Fitting a nanobody to a DUF2442 domain

This site posed a problem of mixed chemistry. On the target, a DUF2442 domain-containing protein from Bacteroidota, exposed aromatic and aliphatic side chains lay beside acidic ones, so a binder had to cover greasy surface while accommodating charge. All structures and outcomes here came from prediction rather than measurement, and real binding may differ.

Target: MKFFDYKAEKVEVSEVEIRVTLVDGREAALLISDFPLLKEATSSQRKNVEVINGYALYWPELGEDLSVAGFFEKEMISNNHK

Starting nanobody: QVQLVQSGGGLVQAGGSLRLSCAASVRGFRLYAVGWYRQAPGKQRELVADIFGGDYTEYADSGKGRFTISRDNAKNTVYLQMNRLKPEDTAVYYCHALNLRDETEEAWGQGTQVTVSS

Numbering is sequential along each chain, not by an antibody scheme. Each design was compared with the template, the best design up to that point.

Variant T57P was predicted to be a severely compromised binder, with no reliable pose. The nanobody's Thr57, in CDR2, had no lasting target contact, so proline probably did its harm through the backbone, restricting it and removing an amide hydrogen.

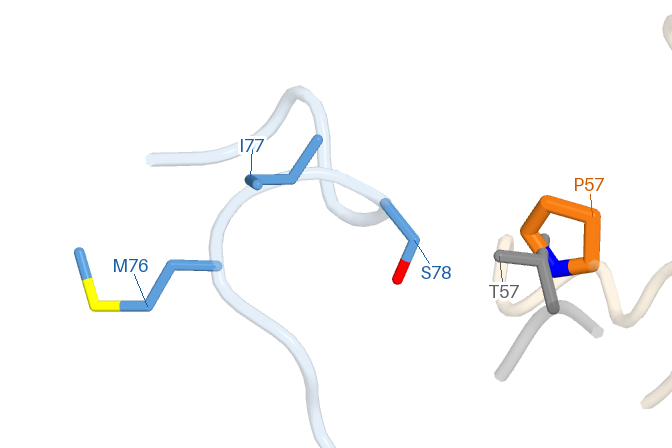
T57P near target Met76, Ile77 and Ser78, with the old side chain gray, the new one orange and target residues blue. In every panel, a dashed line is a polar contact in that particular model; the discussion ignores those that don't recur across predictions.

With G54Y, predicted binding came out about equal to the template's. In CDR2, Gly54 had only grazed target Asp65. Tyrosine hydrogen-bonded to it through its backbone and lay against target Asn80 and His81, but binder Asp55 lost its hydrogen bonds to target Ser67. Gains and losses may have cancelled, and glycine stayed.

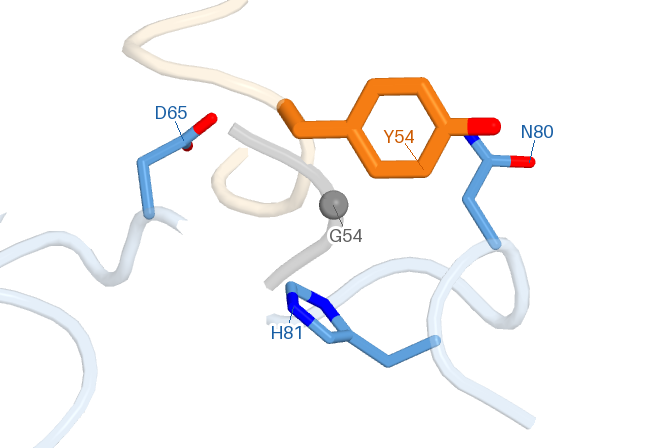
G54Y with target Asp65, Asn80 and His81.

Once the binder acquired R30N, the modelled complex was less stable. Arg30, in CDR1, had rested on target Tyr58, hydrogen-bonded to the Gly63 backbone and formed a salt bridge with Asp65. Asparagine, shorter and neutral, managed only a hydrogen bond to Asp65.

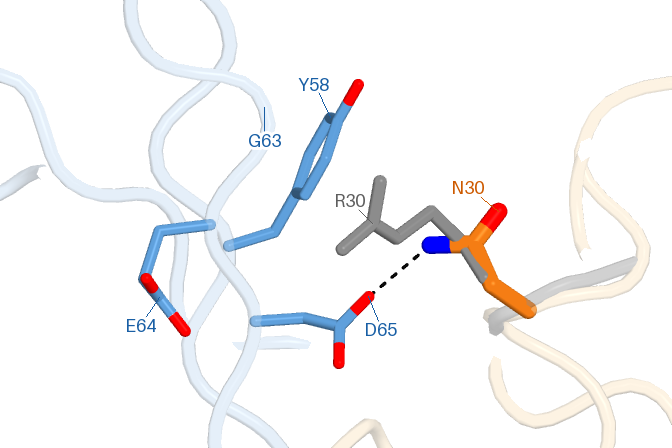
R30N with target Tyr58, Gly63, Glu64 and Asp65.

Consider T57N. Predicted affinity was essentially neither raised nor lowered, and the template was kept. Neither threonine nor asparagine engaged the target steadily, which suggested room for other polar side chains here.

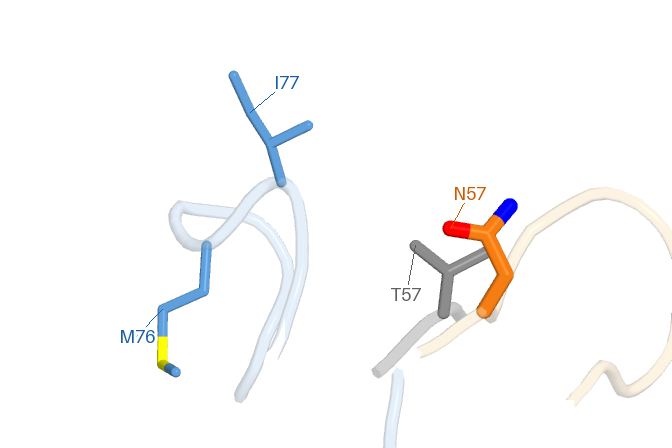
T57N near target Met76 and Ile77.

The L100F variant lost predicted affinity. Leu100, in CDR3, had packed against target Phe3 and Phe4, with a backbone hydrogen bond to Asn53. Phenylalanine kept Phe3 and reached Ile52 and Ala56, but gave up Phe4 and the hydrogen bond. The rigid ring apparently fitted less well, despite new packing elsewhere.

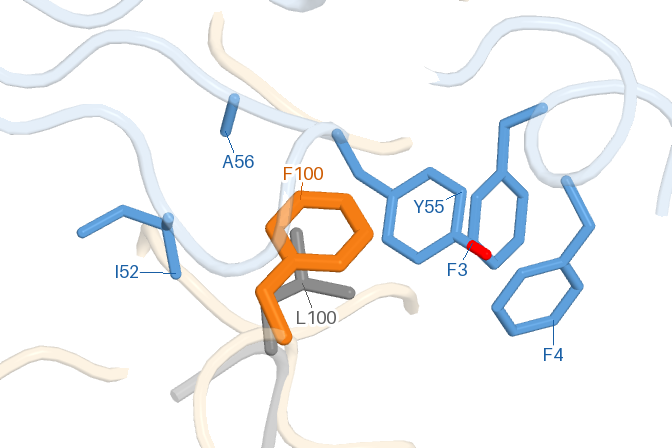
L100F with target Phe3, Phe4, Ile52, Tyr55 and Ala56.

Variant R30K/F52W behaved as a far poorer binder in the prediction and found no dependable pose. Lysine kept the charge of Arg30 without its flat guanidinium group, while tryptophan enlarged a CDR2 ring that had sat against target Phe3, Ala56 and Ser67. Either or both could have been responsible.

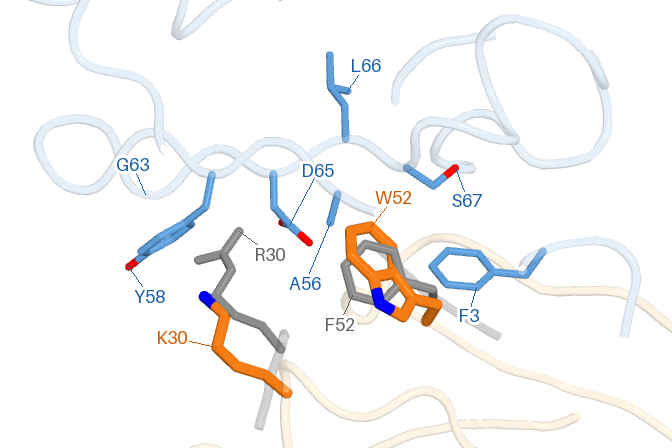
R30K/F52W with target Phe3, Ala56, Tyr58, Gly63, Asp65 and Ser67.

With D55A, computed binding came out stronger, and this became the template. In CDR2, Asp55 had hydrogen-bonded to the side chain and backbone of target Ser67, whereas alanine held no steady contact. Its neighbors gained instead: binder Phe52 reached target Met1, Tyr56 reached Gly70, and Glu58 bonded to the Phe3 backbone. Perhaps the hydrogen bonds had not repaid the cost of holding a carboxylate against an acidic surface.

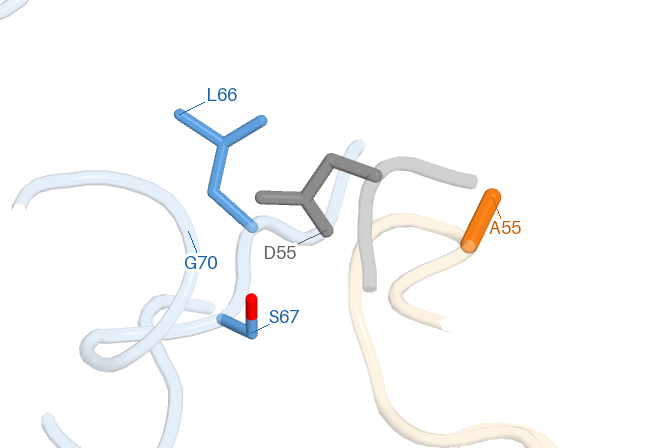
D55A with target Leu66, Ser67 and Gly70.

When the binder took on G53M/T57Q, the complex was predicted to be more stable, and both mutations were carried forward. The backbone of Gly53, in CDR2, had hydrogen-bonded to target Ser67. Methionine instead lay across target Ile52, Ala56, Tyr58 and Asp65, while Gln57, like threonine, made no lasting contact. Covering that largely hydrophobic patch was a plausible explanation, although the two mutations were not tested separately.

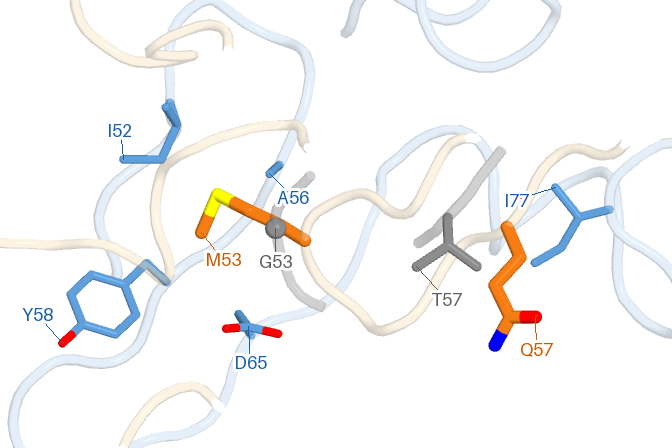
G53M/T57Q with target Ile52, Ala56, Tyr58, Asp65 and Ile77.

Consider R101S. Relative to the new template, predicted affinity was sharply lowered. Arg101, in CDR3, had formed a salt bridge with target Glu50, and serine merely brushed Ile52 and Asn53. Some CDR2 packing also went, so the ion pair may have helped hold the whole binder in place.

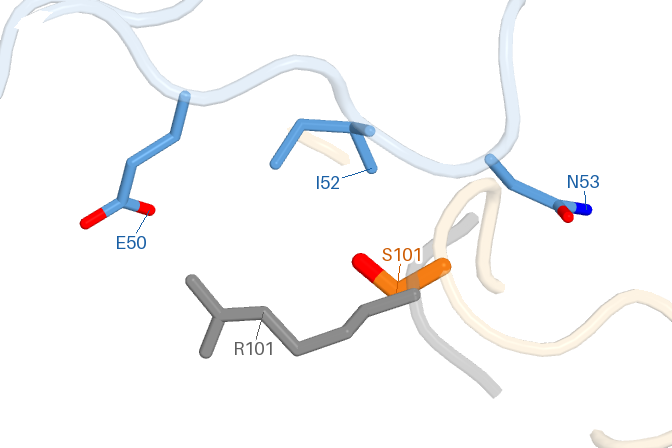
R101S with target Glu50, Ile52 and Asn53.

The A55T variant lost much of its predicted affinity. In this template Ala55 lightly touched target Asp65 and Ile77. Threonine hydrogen-bonded to the Ile77 backbone, but binder Met53 came off target Ile52 and Tyr58, and binder Tyr56 left target Ser67. Branching so close to the backbone may have displaced the loop.

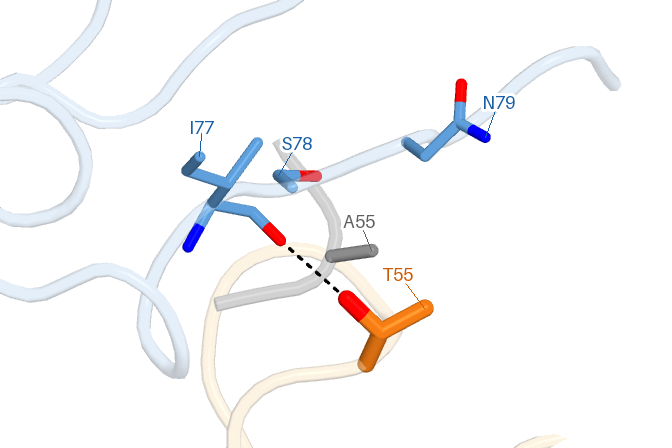
A55T with target Ile77, Ser78 and Asn79.

Variant R30D was modelled as a badly weakened binder. Arginine's contacts with target Tyr58, Gly63 and Asp65 gave way to a carboxylate close to Asp65, and binder Leu31 lost target Ile52. Repulsion would explain a steeper fall than neutral asparagine had caused on the earlier template.

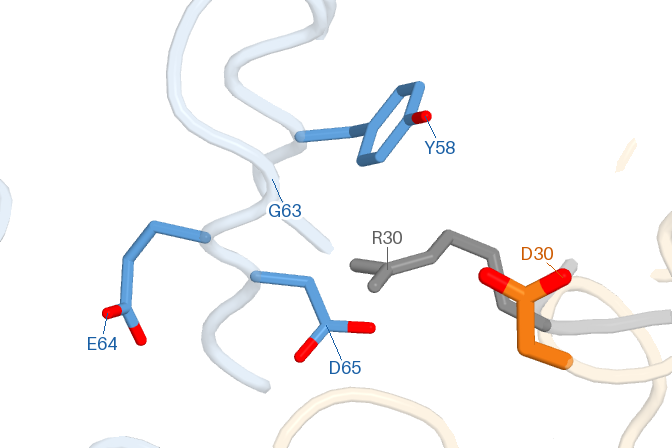
R30D with target Tyr58, Gly63, Glu64 and Asp65.

With M53N, predicted binding came out far weaker. Asparagine hydrogen-bonded to the side chain and backbone of target Asp65, but abandoned methionine's packing on Ile52, Ala56 and Tyr58. Binder Phe52 also lost target Phe4. Polar bonds seemed a poor substitute for covering this patch.

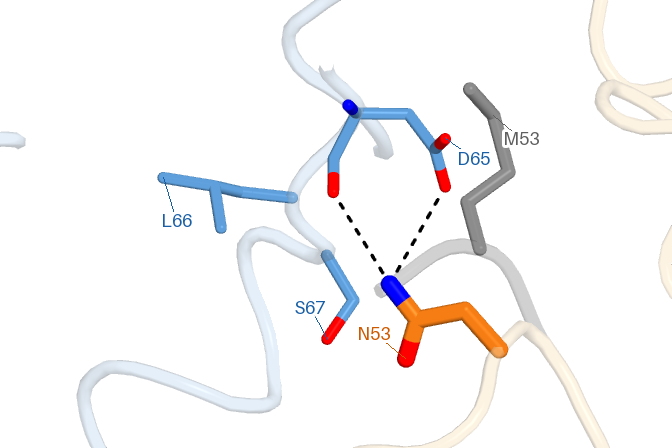
M53N with target Asp65, Leu66 and Ser67, the old binder laid onto the new pose.

Once the binder carried Y59H, the computed complex was much less stable. Neither residue at this CDR2 position touched the target steadily, so direct contacts did not explain it. Binder Arg30 and Met53 both left target Tyr58, hinting that the tyrosine had supported the binder's own shape.

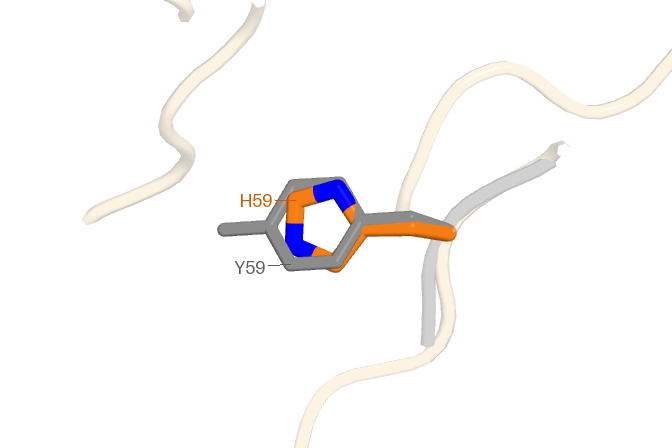
Y59H, the old binder laid onto the new pose, with no target residue near enough to draw.

Consider M53K/G54V. Predicted affinity dropped steeply, and no trustworthy pose emerged. Lysine put a charge where methionine had covered hydrophobic surface, and valine added branching where glycine's backbone had bonded to target Asp65. Their effects could not be separated.

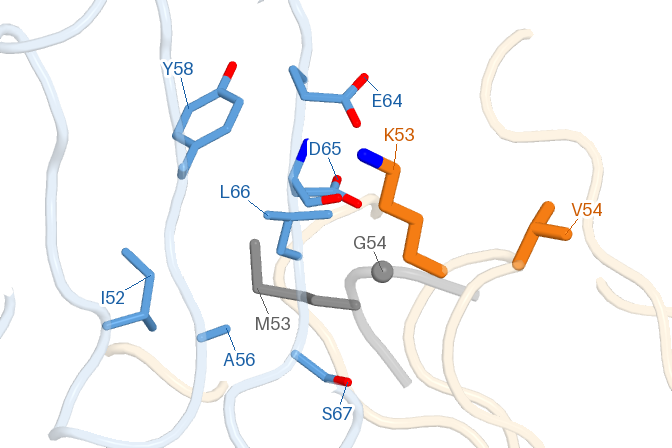
M53K/G54V laid onto the earlier design's pose, with target Ile52, Ala56, Tyr58 and Asp65.

The A55R variant gained predicted affinity and became the template. Where alanine had only skimmed the target, Arg55 made a backbone-to-backbone hydrogen bond with target Ser78, and binder Gln57 made another with target Met76. Arginine formed no salt bridge. It may have favored this backbone pairing or complemented the target's negative charge from a distance.

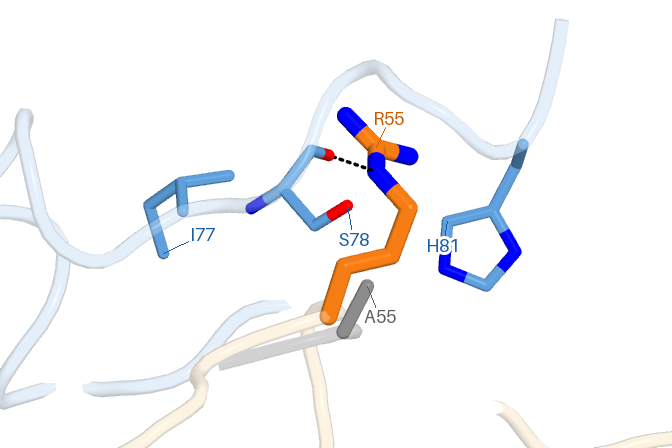
A55R with target Ile77, Ser78 and His81.

Variant G54P was predicted to be a greatly impaired binder. Gly54 had hydrogen-bonded to target Asp65 through its backbone. Proline, with no amide hydrogen, merely rested against it, and binder Met53 lost target Ile52. Since tyrosine had made such a bond and been tolerated earlier, the backbone probably mattered more than side-chain size.

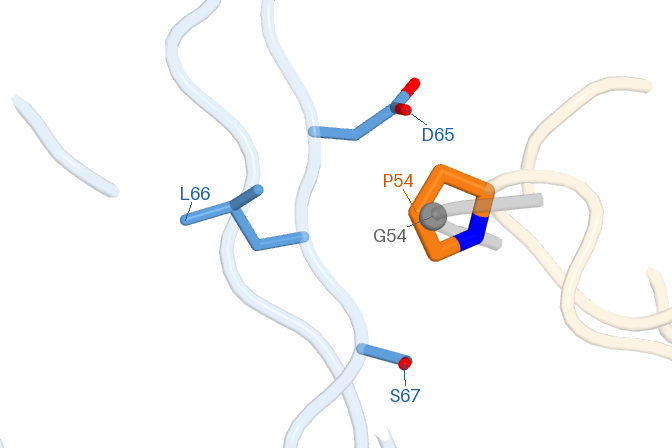
G54P with target Asp65, Leu66 and Ser67.

The best design overall therefore carried G53M/D55R/T57Q relative to the start. It was predicted to bind far better than the starting nanobody, with a confidently modelled interface.

Final nanobody: QVQLVQSGGGLVQAGGSLRLSCAASVRGFRLYAVGWYRQAPGKQRELVADIFMGRYQEYADSGKGRFTISRDNAKNTVYLQMNRLKPEDTAVYYCHALNLRDETEEAWGQGTQVTVSS

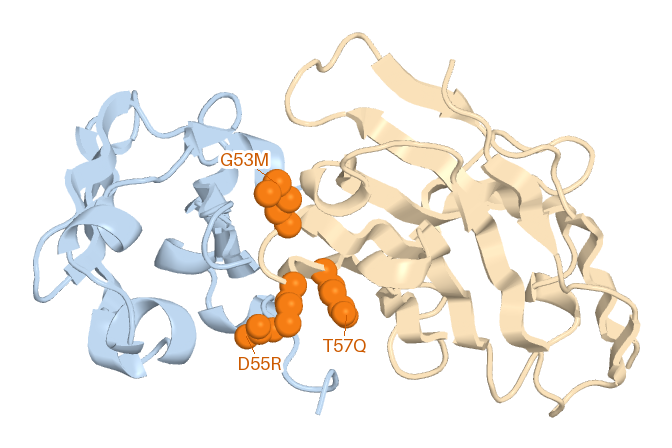
The whole final complex, target pale blue and binder pale orange, with side chains that differ from the start as orange spheres.

For this target, the predictions favored long, positive side chains facing the acids, with binder Arg30 at target Asp65 and binder Arg101 at target Glu50. They favored flexible hydrophobic packing, with binder Met53 over target Ile52, Ala56 and Tyr58, and binder Leu100 against target Phe3 and Phe4. Binder Phe52 shared those phenylalanines, and binder Tyr56 spanned target Phe3 and the stretch from Ser67 to Ile77. The rest of CDR2 relied heavily on its backbone, with position 54 bonding to target Asp65, and positions 55 and 57 pairing with target Ser78 and Met76. Arginine did best at 55.

In the binder, the predictions argued against short polar or acidic replacements for Arg30, serine at 101, asparagine at 53, phenylalanine at 100, aspartate or threonine at 55, and proline at 54 or 57. They also favored keeping Tyr59, even though it made no steady contact with the target.